A site that mixes greasy and charged groups poses a chemical problem: a binder must cover the nonpolar surface without stranding a charge away from water. The target here was a glutaredoxin from Euryarchaeota, and its site combined a helix and a loop, each bearing both kinds of side chain.

Target sequence: MDLRIFTTESCSKCERLKQYFLEKEIDFSEVDMTSPESRTELAMNEVFTLSAPVLNFGDEYYTISDLFLDSKLNKELLSGLEEEIDESG

Starting sequence of the three-helix, 76-residue minibinder: SNVYREILFEALRLISTEIGKIPSLSDEEKAKYIKALFRLAVRFVKEKREQGKVKNLKKDVLSFVRDLIEAVKKAA

All structures and binding effects described here came from computer prediction, and none from laboratory measurement. The starting binder had no reliable pose on the target. Each design was built on the running best and replaced it only when predicted to bind better.

## Design 1: L68W

The L68W variant was predicted to bind less avidly than the running best. Tryptophan put a large ring system on binder helix 3, but neither version docked convincingly, so no contact could explain the loss.

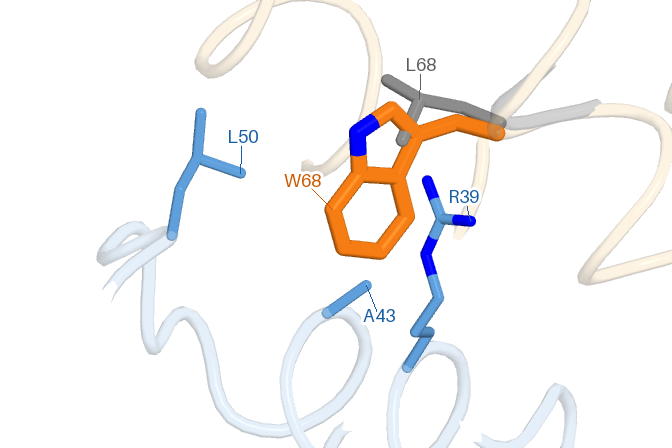
L68W near target R39, A43 and L50, with the old binder overlaid on the new pose; in close-ups, old side chains are gray, new ones orange and target residues blue. Throughout, dashed lines are the polar contacts of just the one model drawn; a bond that most other predictions lack is treated as absent in the text.

## Design 2: L68N and V72Y

According to the model, L68N with V72Y likely diminished binding. Two aliphatic residues on helix 3 became a polar amide and a bulky phenol. The pose remained uncertain, and their effects could not be separated.

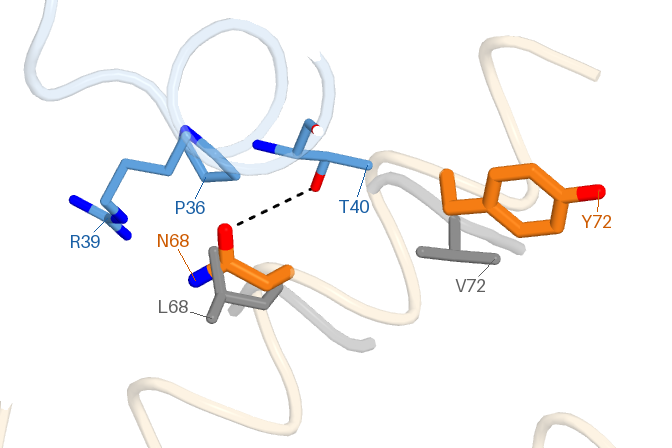
L68N and V72Y with target P36, R39 and T40.

## Design 3: R43D

In the prediction, R43D left the binder about as sticky toward the target as before. The aspartate on helix 2 just grazed target F48, whereas the arginine version had no dependable pose. This charge reversal was not kept.

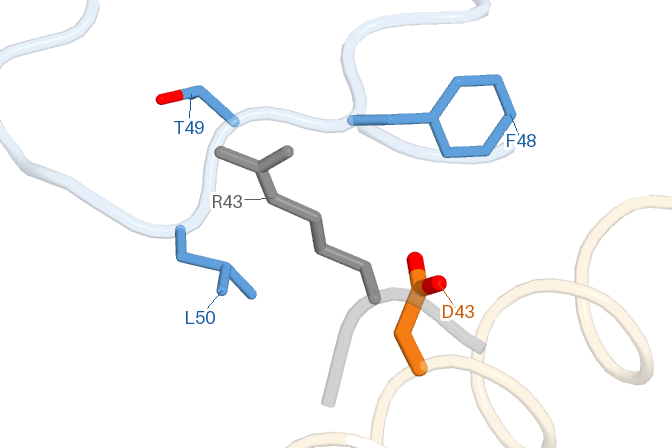
R43D with target F48, T49 and L50.

## Design 4: I15L

With I15L, predicted binding was enhanced, giving a new running best. The binder now had a credible pose, although L15 on helix 1 made no lasting target contact. Leucine suits helices better than β-branched isoleucine, so it may have helped by steadying the fold.

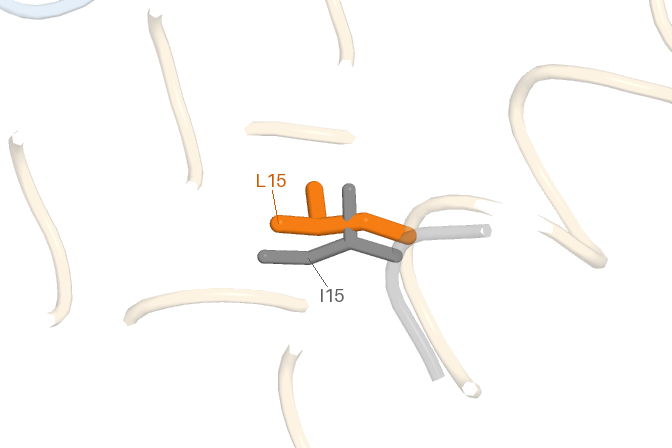
I15L, with no target residue close enough to draw.

## Design 5: R43H

The computed verdict on R43H was a probable gain in affinity, and it was carried forward. Arginine had rested against target L50; histidine lay against target F48 instead, while binder L40 also left L50. A compact imidazole plausibly suited the aromatic neighbor better than a long, charged chain did.

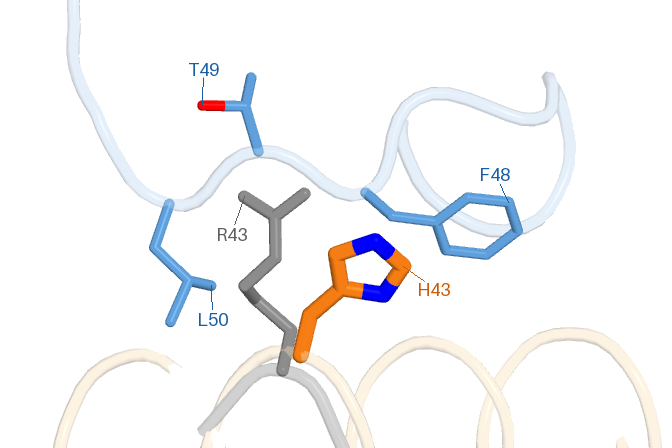
R43H with target F48, T49 and L50.

## Design 6: L15I and K32R

The L15I and K32R variant was expected to bind far less avidly than the running best. On helix 2, arginine settled against target M44, which lysine had only brushed. Binder L68 gained contact with target R39, but binder L37 lost target T40. Position 15 stayed off the interface, though undoing an earlier gain made it a suspect.

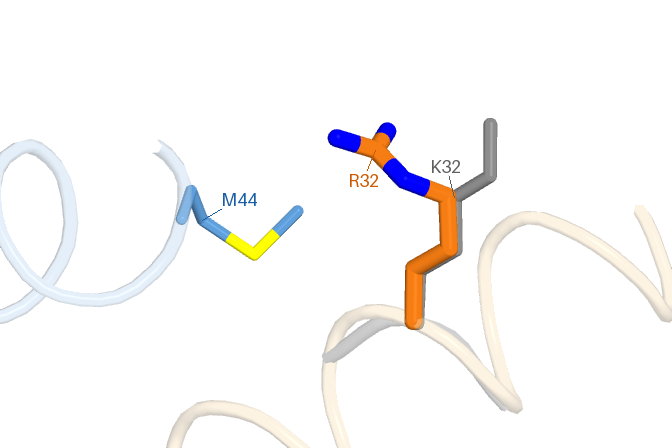
K32R with target M44.

## Design 7: V72A

The model indicated that V72A likely diminished binding sharply. Valine on helix 3 had touched target T40 only lightly, and alanine lost that touch. Binder Y33 also lost T40, and binder L68 lost target P36, suggesting that valine supported the packing of its neighbors.

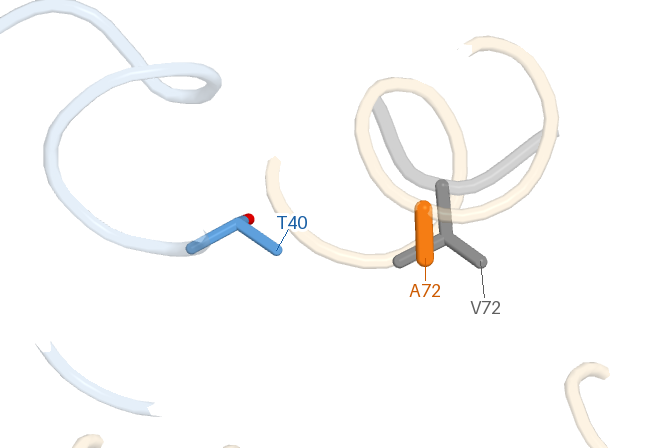
V72A with target T40.

## Design 8: L37H and L68I

Together, L37H and L68I rendered the modelled binder much less sticky. The leucines, on helices 2 and 3, had covered target T40 and P36 respectively, and without them no reliable pose remained. Added polarity at 37, altered branching at 68, or both could have been responsible.

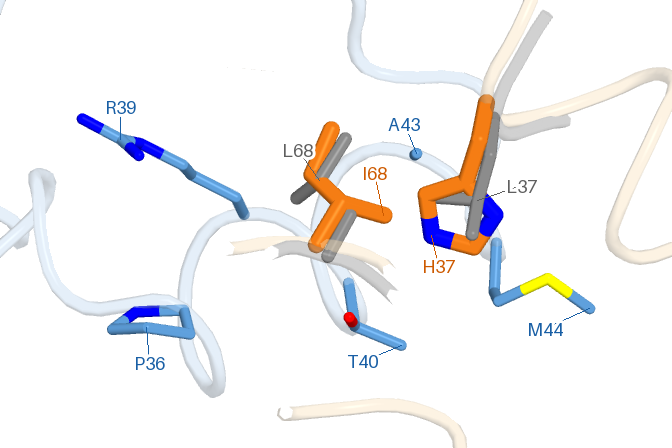
L37H and L68I with target P36, R39, T40, A43 and M44.

## Design 9: K32R

With K32R alone, computed binding was enhanced, and the substitution was kept. Both side chains merely skimmed target M44, so contacts did not explain the gain. The result did point to L15I, alone or in combination, as the liability in design 6.

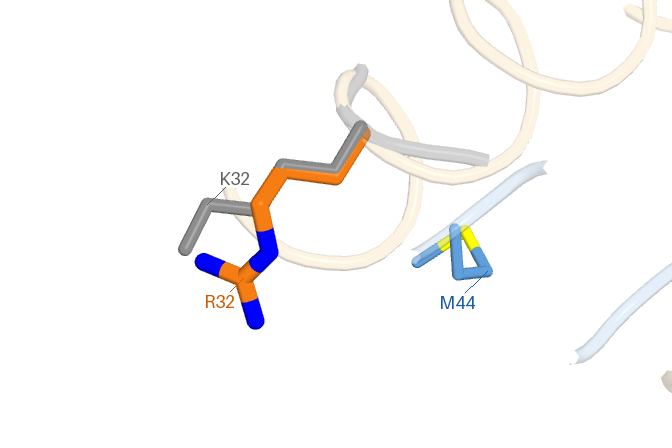
K32R with target M44.

## Design 10: K74R

For K74R, the prediction was a probable rise in affinity, making it the running best. Lysine near the end of helix 3 had no steady partner, whereas arginine formed a salt bridge with target E37. Its longer reach and broad guanidinium group likely made the carboxylate easier to engage.

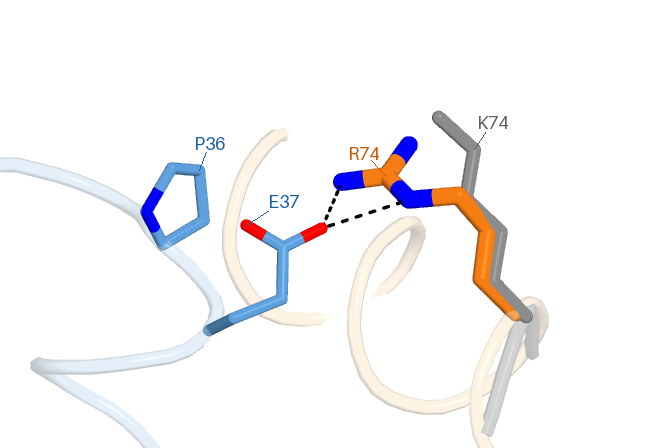
K74R with target P36 and E37.

## Design 11: L12I

The L12I variant was predicted to bind about as well as the running best, and was set aside. Neither isomer on helix 1 held a target contact. Binder H43 gained a hydrogen bond to the backbone of target F48 and contact with target T49, without evident benefit.

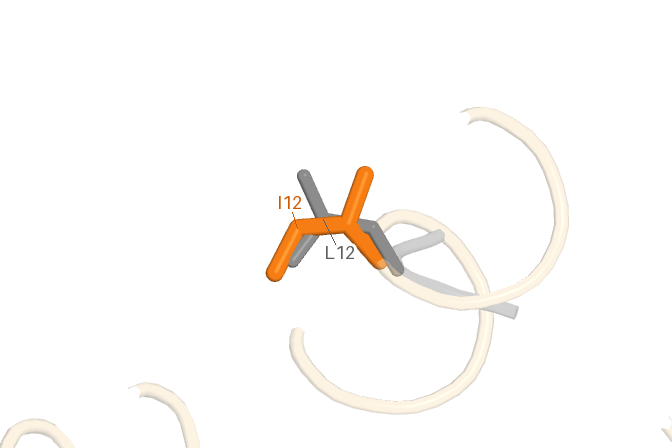
L12I, with no target residue within drawing range.

## Design 12: A71Q

By the model's account, A71Q likely weakened binding greatly. Like alanine, glutamine on helix 3 sat against target P36 and E37. Elsewhere, binder R39 lost its salt bridge to target E46, and binder L40 met target L50. The longer side chain may have shifted the whole binder.

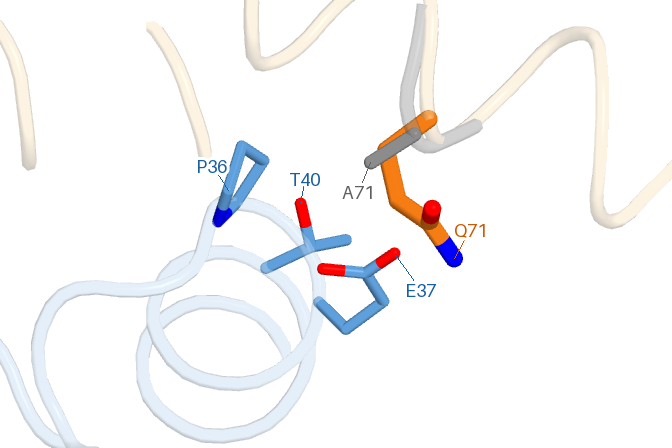
A71Q with target P36, E37 and T40.

## Design 13: A36F

A36F made the binder far less sticky in the prediction. Alanine on helix 2 had nestled against target A43 and M44, while phenylalanine left no trustworthy pose. A space that suited a methyl group probably could not take a ring.

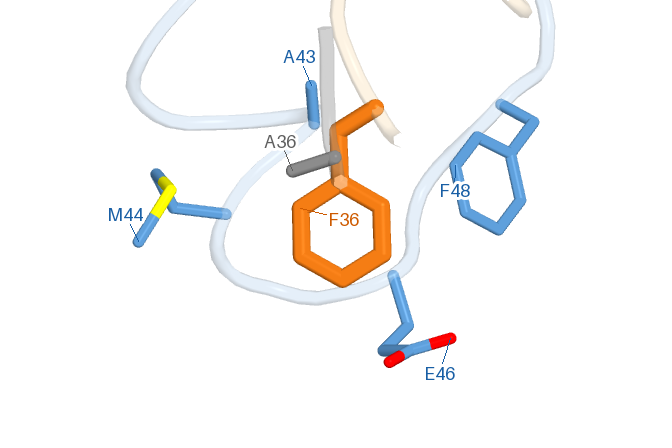
A36F with target A43, M44, E46 and F48.

## Design 14: Y33M

With Y33M, predicted binding was greatly diminished. Tyrosine on helix 2 had spanned target T40 and M44, but methionine held only M44. A flexible thioether was apparently a poor substitute for the broad, polar-tipped ring.

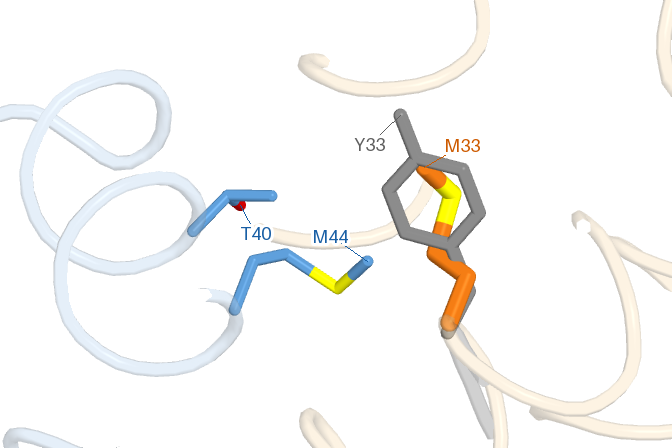
Y33M with target T40 and M44.

## Design 15: Y33F

The computed reading of Y33F was a probable large loss in affinity. Phenylalanine retained both target T40 and M44, so coverage alone could not explain the results at position 33. The missing hydroxyl seemed to matter, although no hydrogen bond from it to the target was identified.

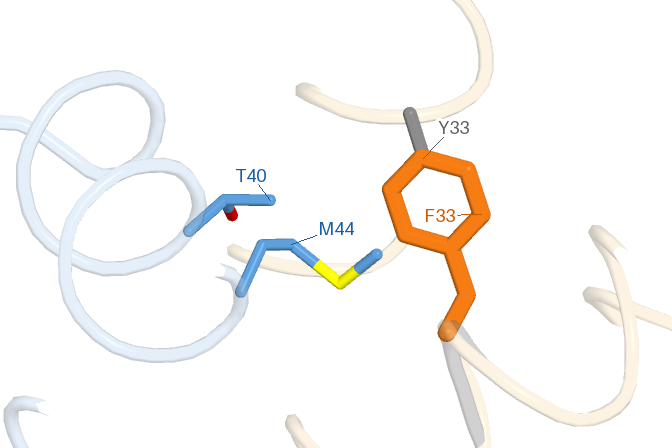
Y33F with target T40 and M44.

## Design 16: D67Y

The D67Y variant was expected to bind much less avidly than the running best. Both residues on helix 3 lay against target P36, leaving the loss unexplained by contacts. Aromatic rings often pair well with proline, but here added bulk or the lost charge may have outweighed that.

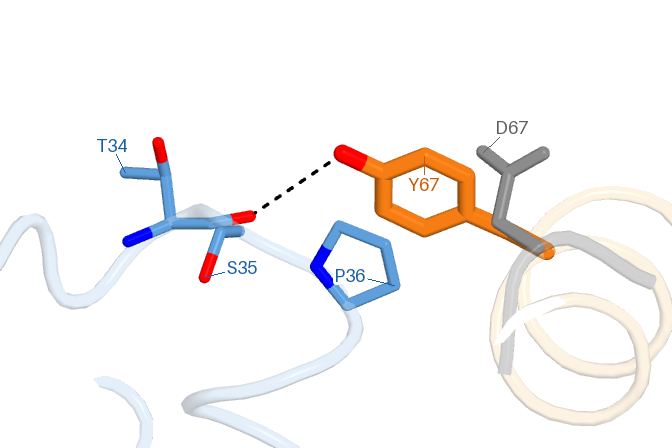
D67Y with target T34, S35 and P36.

## Design 17: K55E and E70G

From the model's results, K55E with E70G likely enhanced binding, and both were carried forward. Neither loop position 55 nor helix 3 position 70 had a steady target contact before or after. The effect was presumably indirect and could not be assigned to either substitution.

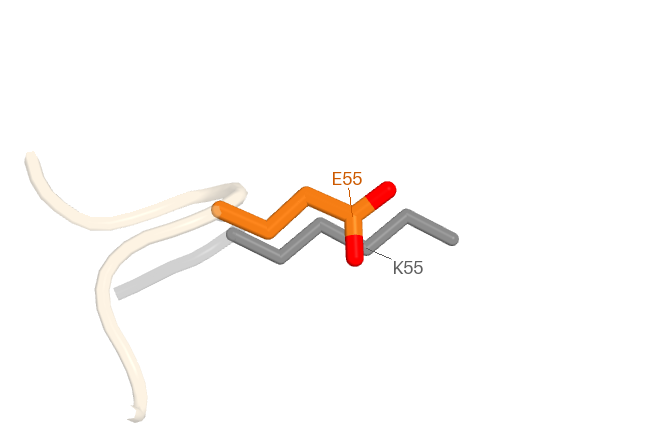
K55E, with no target residue near enough to show.

## Design 18: Y33D and L37F

Y33D with L37F left the modelled binder far less sticky. Both original helix 2 residues had covered target T40, with tyrosine also reaching M44, and the new pair had no dependable pose. A carboxylate beside nonpolar surface and a crowding ring were both plausible causes.

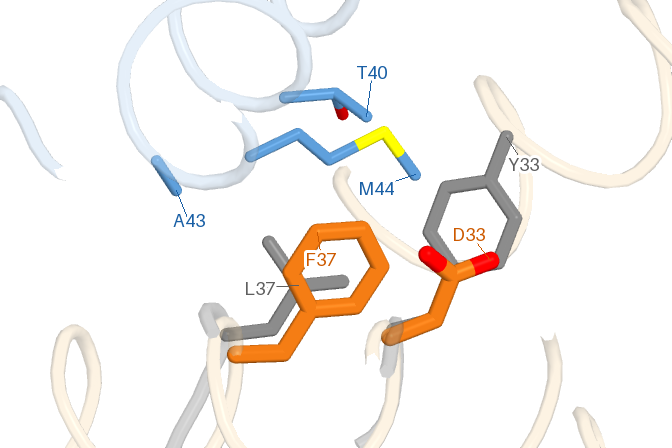
Y33D and L37F with target T40, A43 and M44.

## Design 19: H43R

With H43R, predicted binding was strongly diminished. In the running best, histidine both leaned on target F48 and hydrogen-bonded to its backbone. Arginine gave up both interactions and returned to target L50, as did binder L40. This mirrored design 5 and supported the inferred preference for histidine beside F48.

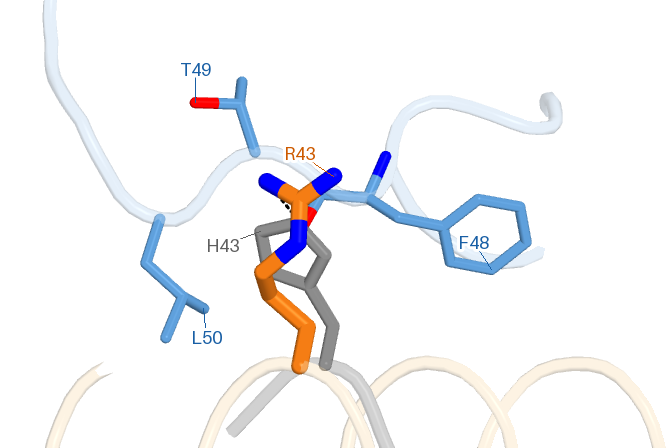
H43R with target F48, T49 and L50.

## What the predictions favored

The overall best was design 17, carrying I15L, K32R, R43H, K55E, E70G and K74R. It had a confidently modelled interface and was predicted to bind far better than the start.

Final sequence: SNVYREILFEALRLLSTEIGKIPSLSDEEKARYIKALFRLAVHFVKEKREQGKVENLKKDVLSFVRDLIGAVKRAA

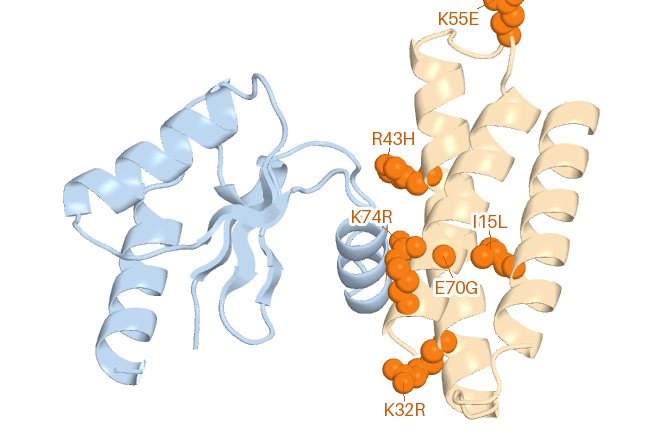
The final complex, with the target pale blue, the binder pale orange and side chains that differ from the start as orange spheres.

Against the target's helix, the predictions favored closely fitted side chains: binder Y33, hydroxyl included, over T40 and M44, and small alanines at binder 36, facing A43 and M44, and at 71, facing P36 and E37. Binder L37 covered target T40 with V72 nearby, while binder D67 and L68 met target P36.

At the target's loop, they favored binder H43 against F48. Binder L40 bridged target R39, A43 and F48, and binder F44 and E47 rested on target L50, though these three were never varied. Two arginines answered the site's acids, binder R39 pairing with target E46 and binder R74 with target E37. Leucine at binder 15 and arginine at 32 were also preferred, despite little or no contact.

The changes to avoid, by these predictions, were extra bulk at binder 36, 67 or 71, trimming V72, replacing Y33, and restoring arginine at 43. Every design that altered L37 or L68 also fared worse, although most carried a second substitution.